Researcher: An aspartate in a loop of our target, an Mth938-like domain-containing protein, meets both the backbone and the side chains of an antibody Fv.

The target sequence is: MVELPGPDAHFPGRAPIDAYGNGGFRFADMSHRGSLICLPVGIYAWEMAEGDPLTVDAFSRVLHAEGVEFLLVGTGRDLRPLPAPLKAAFRARGISSDSMGTGAAIRTYNIMLGESRPVAAALIAV

The starting Fv is: VH: QVQLVQSGAEVKKPGASVKVSCKGSGYTFKYSNIHWVRQAPGQRLEWIGEINPGFLSTYYNQKFKGRVTLTVDISASTAYMELSSLRSEDTAVYYCARLPWSHPEGPYQGVWGQGTLVTVSS VL: DVVMTQSPLSLPVTPGEPASISCRSSQSIVDDNGNTQLNWYLQKPGQSPQLLIYGVSNRFSGVPDRFSGSGSGTDFTLKISRVEAEDVGVYYCMQRSIFPATFGQGTKVEIK

Computed backbone of the complex, before any changes:
Amino acid sequence: MVELPGPDAHFPGRAPIDAYGNGGFRFADMSHRGSLICLPVGIYAWEMAEGDPLTVDAFSRVLHAEGVEFLLVGTGRDLRPLPAPLKAAFRARGISSDSMGTGAAIRTYNIMLGESRPVAAALIAV
Amino acid sequence: QVQLVQSGAEVKKPGASVKVSCKGSGYTFKYSNIHWVRQAPGQRLEWIGEINPGFLSTYYNQKFKGRVTLTVDISASTAYMELSSLRSEDTAVYYCARLPWSHPEGPYQGVWGQGTLVTVSS
Amino acid sequence: DVVMTQSPLSLPVTPGEPASISCRSSQSIVDDNGNTQLNWYLQKPGQSPQLLIYGVSNRFSGVPDRFSGSGSGTDFTLKISRVEAEDVGVYYCMQRSIFPATFGQGTKVEIK
């Protein structure tokens, strides 16, 4: 079954993240200045900057997504641990979550995507 | 068949502006960035900038920032590059292109327009 | 900006002989993902550039296997194992690992 993109998707479906930096990401045949949420149904702009609070509300698009079992959070240049309330919210949806620097999150995401895993990524631009 | 077709050659005076068009066909226009690259006679290729047609996100080579503006008309599947305050050294062939990223499984095509000669002379 | 330096700038060849073109970057172009976005293009006379090699060593679809790319870090090479008459033109390396994308000066390959 072909997955349909949700509203505001930059790209329908999945793609590896080929490059990052200069405040943005490159994937497929396009680029995006700003942060991203990558879901099975599409790649979306994310209104998150380095240092912004990692709140449950900020991840609502992930929390309401279907087909996500693993979430990788790229927290910018440096690792920021995910707050306990946020991890609990993901666990309540059956989503295992982990945080790392944005570059590490991309590399892990690309590997898991290539293995056809039910992985999502929330990537803060650097 | 993926194609990029550009507008015709232009002759301009120093100080003027030029606007080059690039019409894409054979693909979903809003899902692919359009890049602009130029080549002055006997010179290397220079990357000017790129635009995401869906969200109008742009990156510019700092060398051209302030003189170049990239725009799109989604309904016409057409990208535009406008270069202002022209100088004789802006004489070049200007290309639009799709420049996909390296991807091991990528079917993403690197397609270039045919080029548009812009001549700046007094 | 990353400066890409090609050598030689002019390469007269006899058909059937090998050719080798060097491209050196002014700094490492290995990105934080460990990828090197280094491409080779051929611009045949009167045409727009066409992609030959992407990501250092991967031949683009339809490119003959006489073309090969190699290198790492700052030093990259395009080889043509047996030059054919249709291979004449100007060859460019380009990096996209570090913003902005930059091209080498070009290497003009022509028949002696």

Modeller: That aspartate is D29. Target residues have no prefix, while H: and L: mark the binder's heavy and light chains, each numbered sequentially. All structures and binding changes here come from a computational model of the interface, not from measurement.

Researcher: H:N33 hydrogen-bonds to D29 backbone to backbone, lies against M30, and bonds to the backbone and side chain of S31. With H:N33S, would the complex be more or less stable?

Modeller: Much less stable, by prediction. No reliable pose emerges, but serine is probably too short to keep the bonds to S31.

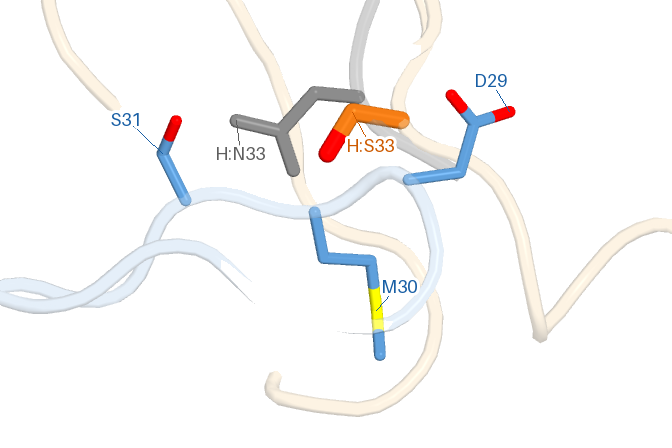
H:N33S near D29, M30 and S31, with the old side chain gray, the new one orange and target residues blue. In every panel, a dashed line is a polar contact in that particular model; the text counts only contacts that most of the models share.

Researcher: In CDR-H2, H:N52 hydrogen-bonds to the S31 backbone. Is H:N52D likely to hurt the interaction?

Modeller: Yes, the predicted loss is large. Aspartate is similar in size, but lacks the amide that could donate a hydrogen bond to a backbone carbonyl.

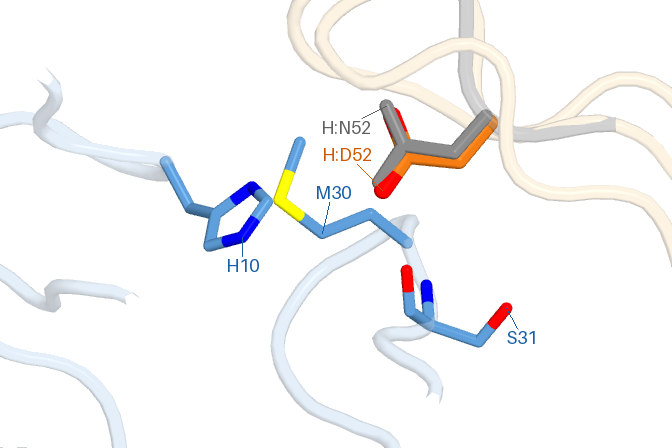
H:N52D overlaid on the starting pose, near H10, M30 and S31.

Researcher: L:F99 in CDR-L3 rests on N22. True or false: L:F99D would favor binding.

Modeller: False; it is predicted to disfavor binding. A small, charged side chain probably cannot replace the ring's broad packing surface.

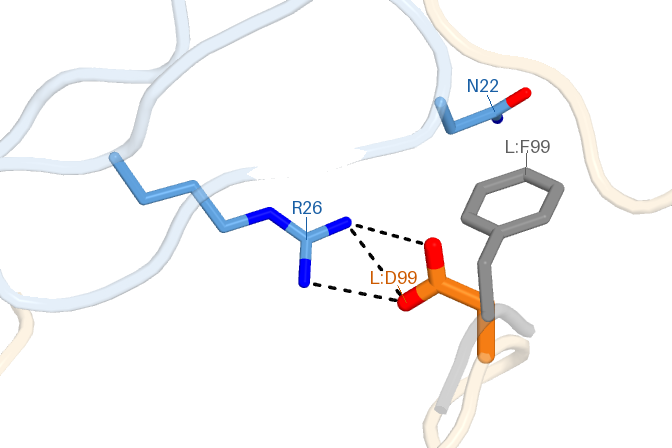
L:F99D with target N22 and R26.

Researcher: Back at H:N52 and its bond to S31, how would binding shift with H:N52Y?

Modeller: It is expected to weaken sharply. Tyrosine may be too bulky, which together with the aspartate result suggests a need for a compact hydrogen-bond donor.

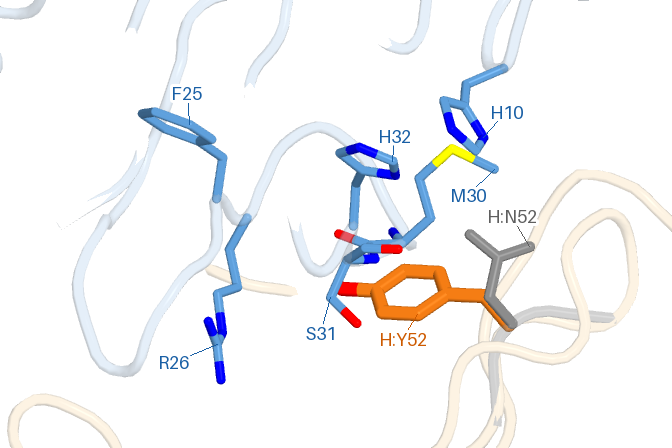
H:N52Y overlaid on the starting pose, near target M30, S31 and H32.

Researcher: H:Y59 in CDR-H2 bonds to the N22 backbone and lies against N22, R26 and R33. Is H:Y59D harmful or helpful?

Modeller: Harmful, according to the model. An acid looks attractive beside arginines, but aspartate likely lacks the reach and surface to keep tyrosine's contacts.

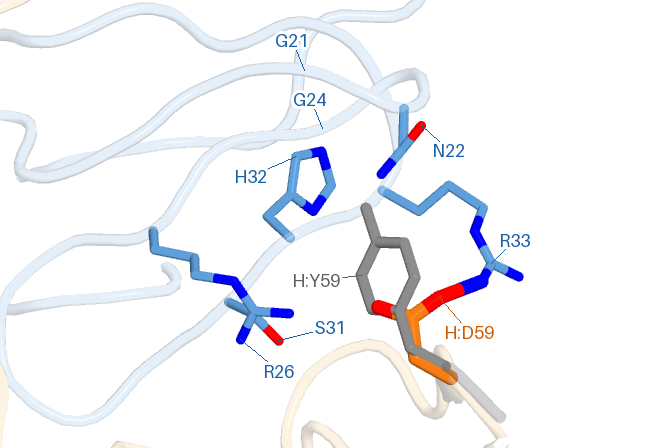
H:Y59D among N22, R26 and R33.

Researcher: H:H103 in CDR-H3 only grazes P16 and D18. Would H:H103F make the complex more or less stable?

Modeller: Far less stable, as computed. Such light contacts do not explain the size of the loss, though a larger, nonpolar ring may sit poorly beside D18.

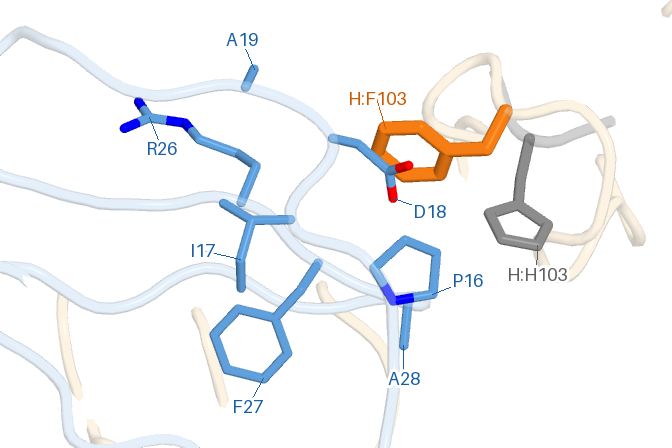
H:H103F overlaid on the starting pose, near P16 and D18.

Researcher: H:S32 in CDR-H1 touches and hydrogen-bonds to D29, while H:S57 in CDR-H2 bonds to the R33 backbone. Are H:S32Y and H:S57T together likely to hurt?

Modeller: Yes, they are predicted to hurt badly. Both add bulk where a serine makes a close polar contact, so crowding is plausible, but neither mutation can be blamed alone.

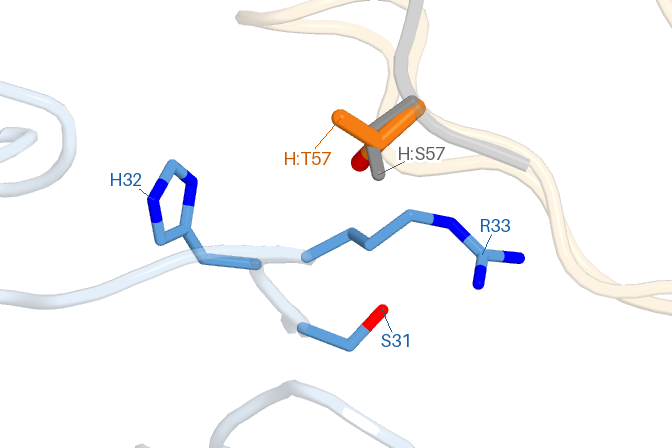
H:S57T overlaid on the starting pose, beside target S31, H32 and R33.

Researcher: H:P100 in CDR-H3 just brushes D29. True or false: H:P100E would favor binding.

Modeller: False; modelled binding falls steeply. Glutamate may repel D29, and losing proline may also loosen the loop.

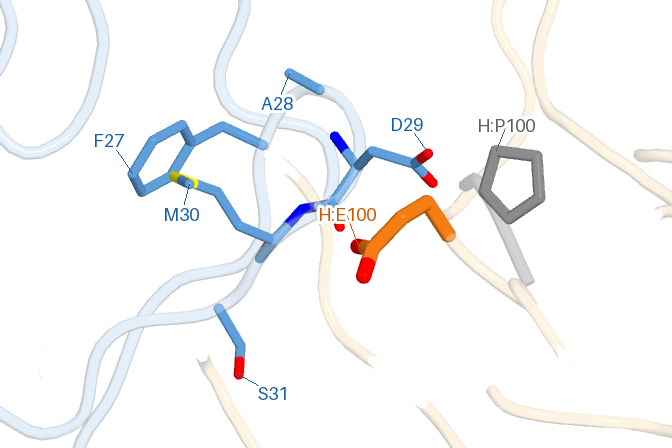
H:P100E overlaid on the starting pose, near A28, D29 and M30.

Researcher: H:F55 in CDR-H2 leans on target D8 and H10. How would binding shift with H:F55N?

Modeller: It is predicted to weaken, so the starting design remains the current lead. The smaller, polar asparagine presumably gives up the ring's packing.

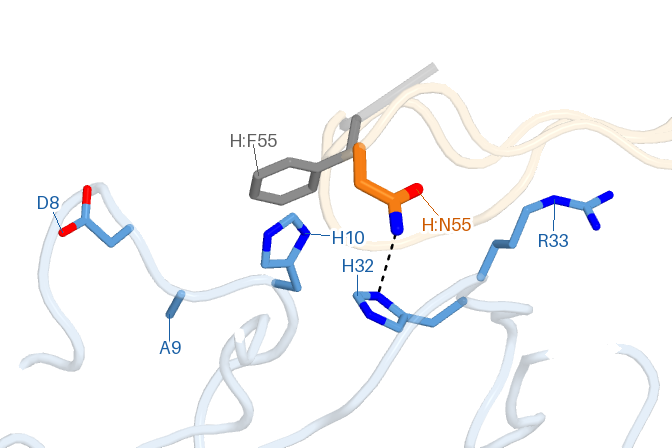
H:F55N beside target D8, A9 and H10.

Researcher: H:H103 skims P16 and D18, and L:D32 in CDR-L1 touches Y20 while its backbone bonds to R107. Is H:H103S with L:D32S harmful or helpful?

Modeller: Helpful, by prediction, and both mutations enter the current lead. H:S103 has no steady target contact, while L:S32 keeps touching Y20 and trades the R107 bond for one to the Y20 backbone. Elsewhere, H:F55 gains packing with A9, H:Y59 with S31, and H:P100 with D29. Smaller side chains may let the loops settle closer, though this round cannot separate their effects.

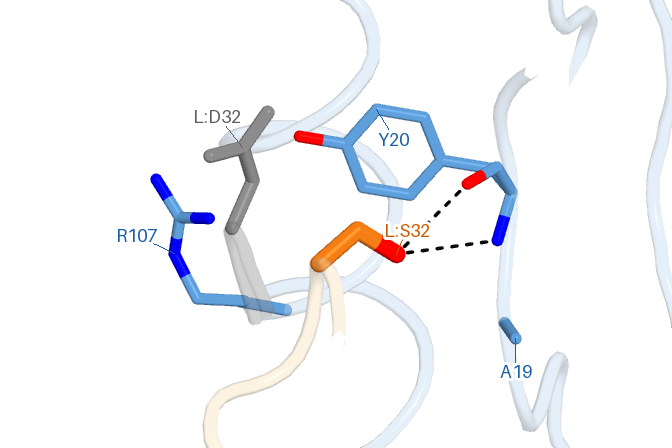
L:D32S with A19, Y20 and R107.

Researcher: H:E50 in CDR-H2 hydrogen-bonds to S31. With H:E50A, would the complex be more or less stable?

Modeller: Much less stable than the current lead, in the model. Alanine cannot make that bond and may also leave a gap that unsettles neighboring loops.

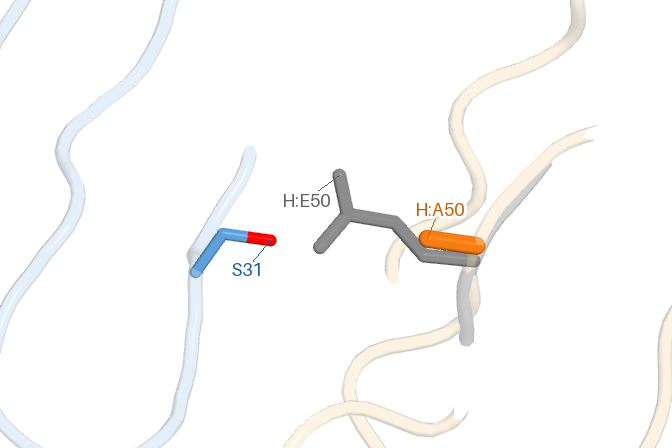
H:E50A overlaid on the current lead's pose, beside S31.

Researcher: H:F55 now lies against target D8, A9 and H10. Is H:F55T likely to hurt?

Modeller: Yes, the computed loss is severe. Like asparagine, threonine probably offers too little nonpolar surface to stand in for the ring.

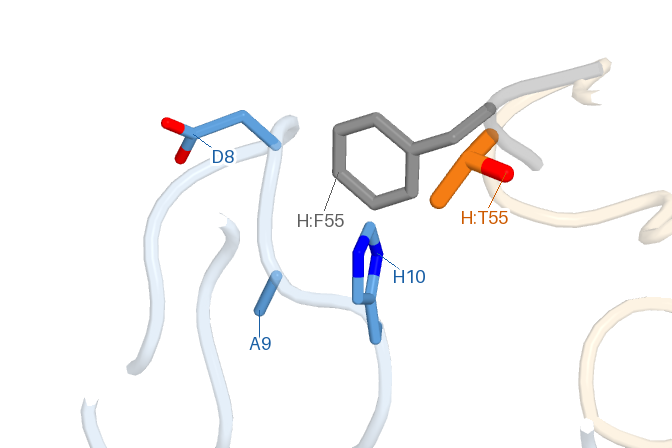
H:F55T beside target D8, A9 and H10.

Researcher: H:S57 bonds to the R33 backbone. True or false: relative to the current lead, H:S57M would favor binding.

Modeller: False; it is expected to disfavor binding strongly. Methionine removes the hydroxyl and likely needs more room than the target backbone allows.

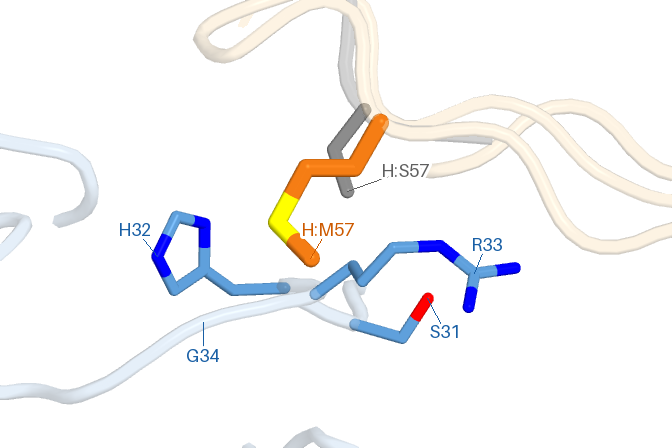
H:S57M overlaid on the current lead's pose, near target H32, R33 and G34.

Researcher: H:Q109 in CDR-H3 makes no lasting contact with the target. How would binding shift with H:Q109I?

Modeller: It is predicted to strengthen greatly, and the mutation joins the current lead. Isoleucine makes no lasting contact either, but H:F55 gains packing with target F27, M30 and H32 while leaving D8. H:Y31 loses contact with target H10, and H:E50 loses its bond to S31, so that bond appears dispensable here. The effect is presumably indirect, perhaps through a change in CDR-H3 that reseats the binder; the contacts do not establish how.

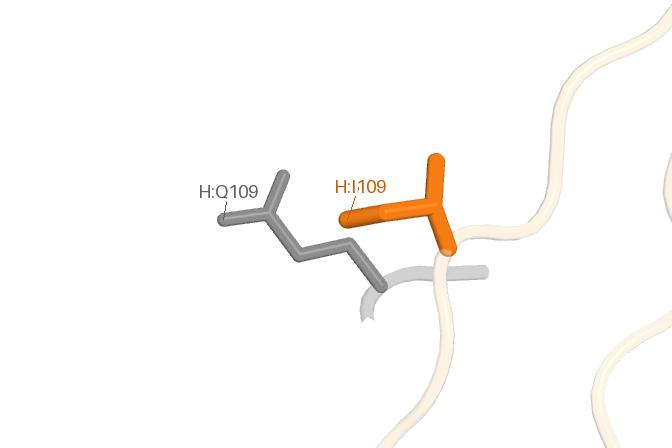
H:Q109I, with no target residue close enough to be drawn.

Researcher: In CDR-H3, H:R98 forms a salt bridge with D29, and H:W101 rests against A19 and R26. Is H:R98K with H:W101E harmful or helpful?

Modeller: Very harmful, the model predicts. Lysine keeps the charge but not arginine's hydrogen-bonding geometry, and glutamate discards a broad aromatic face. Either or both could be responsible.

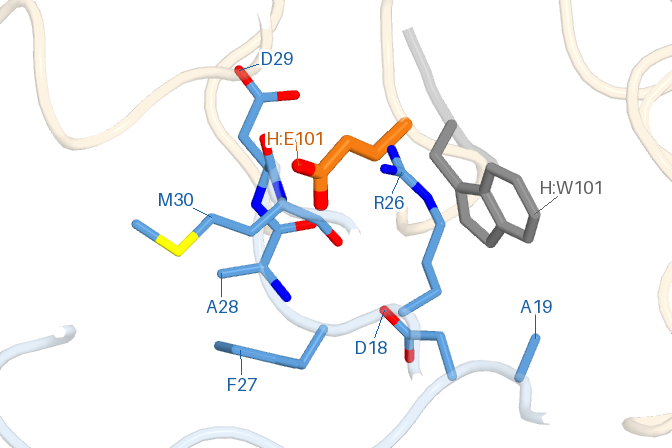
H:W101E overlaid on the current lead's pose, near D18, A19 and R26.

Researcher: H:Y108 in CDR-H3 covers A28 and D29, while L:R96 in CDR-L3 sits near the similarly charged R26. Would H:Y108N with L:R96E make the complex more or less stable?

Modeller: Far less stable, by prediction, with no dependable pose to inspect. Reversing the charge could relieve repulsion, but lost tyrosine packing may outweigh that, or the arginine may have a structural role. The pair leaves this unresolved.

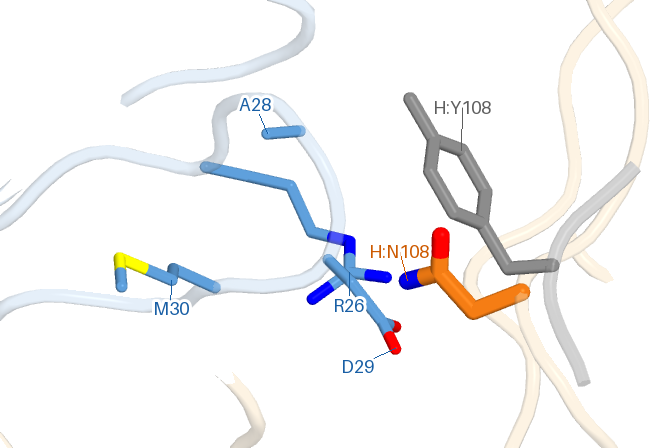
H:Y108N overlaid on the current lead's pose, near A28 and D29.

Researcher: Which design ranks highest overall?

Modeller: The one carrying H:H103S, H:Q109I and L:D32S, which has a confidently modelled interface and far better predicted binding than the start.

Its sequence is: VH: QVQLVQSGAEVKKPGASVKVSCKGSGYTFKYSNIHWVRQAPGQRLEWIGEINPGFLSTYYNQKFKGRVTLTVDISASTAYMELSSLRSEDTAVYYCARLPWSSPEGPYIGVWGQGTLVTVSS VL: DVVMTQSPLSLPVTPGEPASISCRSSQSIVDSNGNTQLNWYLQKPGQSPQLLIYGVSNRFSGVPDRFSGSGSGTDFTLKISRVEAEDVGVYYCMQRSIFPATFGQGTKVEIK

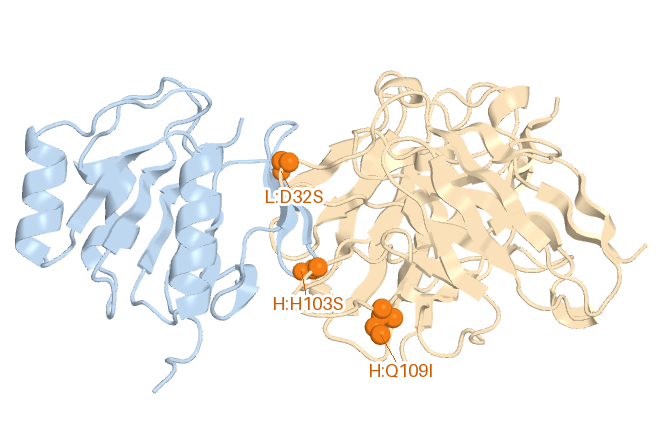
The whole final complex, with the target pale blue, the binder pale orange and side chains that differ from the start as orange spheres.

Researcher: What does this target want from a binder?

Modeller: The predictions favor a close polar fit along the target stretch from D29 to R33. D29 takes a salt bridge from H:R98 and hydrogen bonds from H:S32 and the H:N33 backbone. The S31 backbone suits the asparagines H:N33 and H:N52, and the R33 backbone suits a small hydroxyl at H:S57. H:E50 is preferred over alanine, although its bond to S31 does not persist.

Around that core, they favor aromatic packing. H:F55 ends up in a largely hydrophobic patch that includes F27, M30, L36, I43 and Y44, while H:Y59 and L:F99 meet N22. H:W101 and H:Y108 also pack against the target, though the evidence for keeping them comes only from paired mutations. At the margins, the model prefers serines at H:103 and L:32, taken together, and isoleucine at H:109, away from direct contact.

The predictions argue against trading interface rings for small polar groups, adding bulk at H:52, H:57 or H:103, placing an acid beside D29, or assuming that a nearby target arginine is reason enough to introduce a negative charge.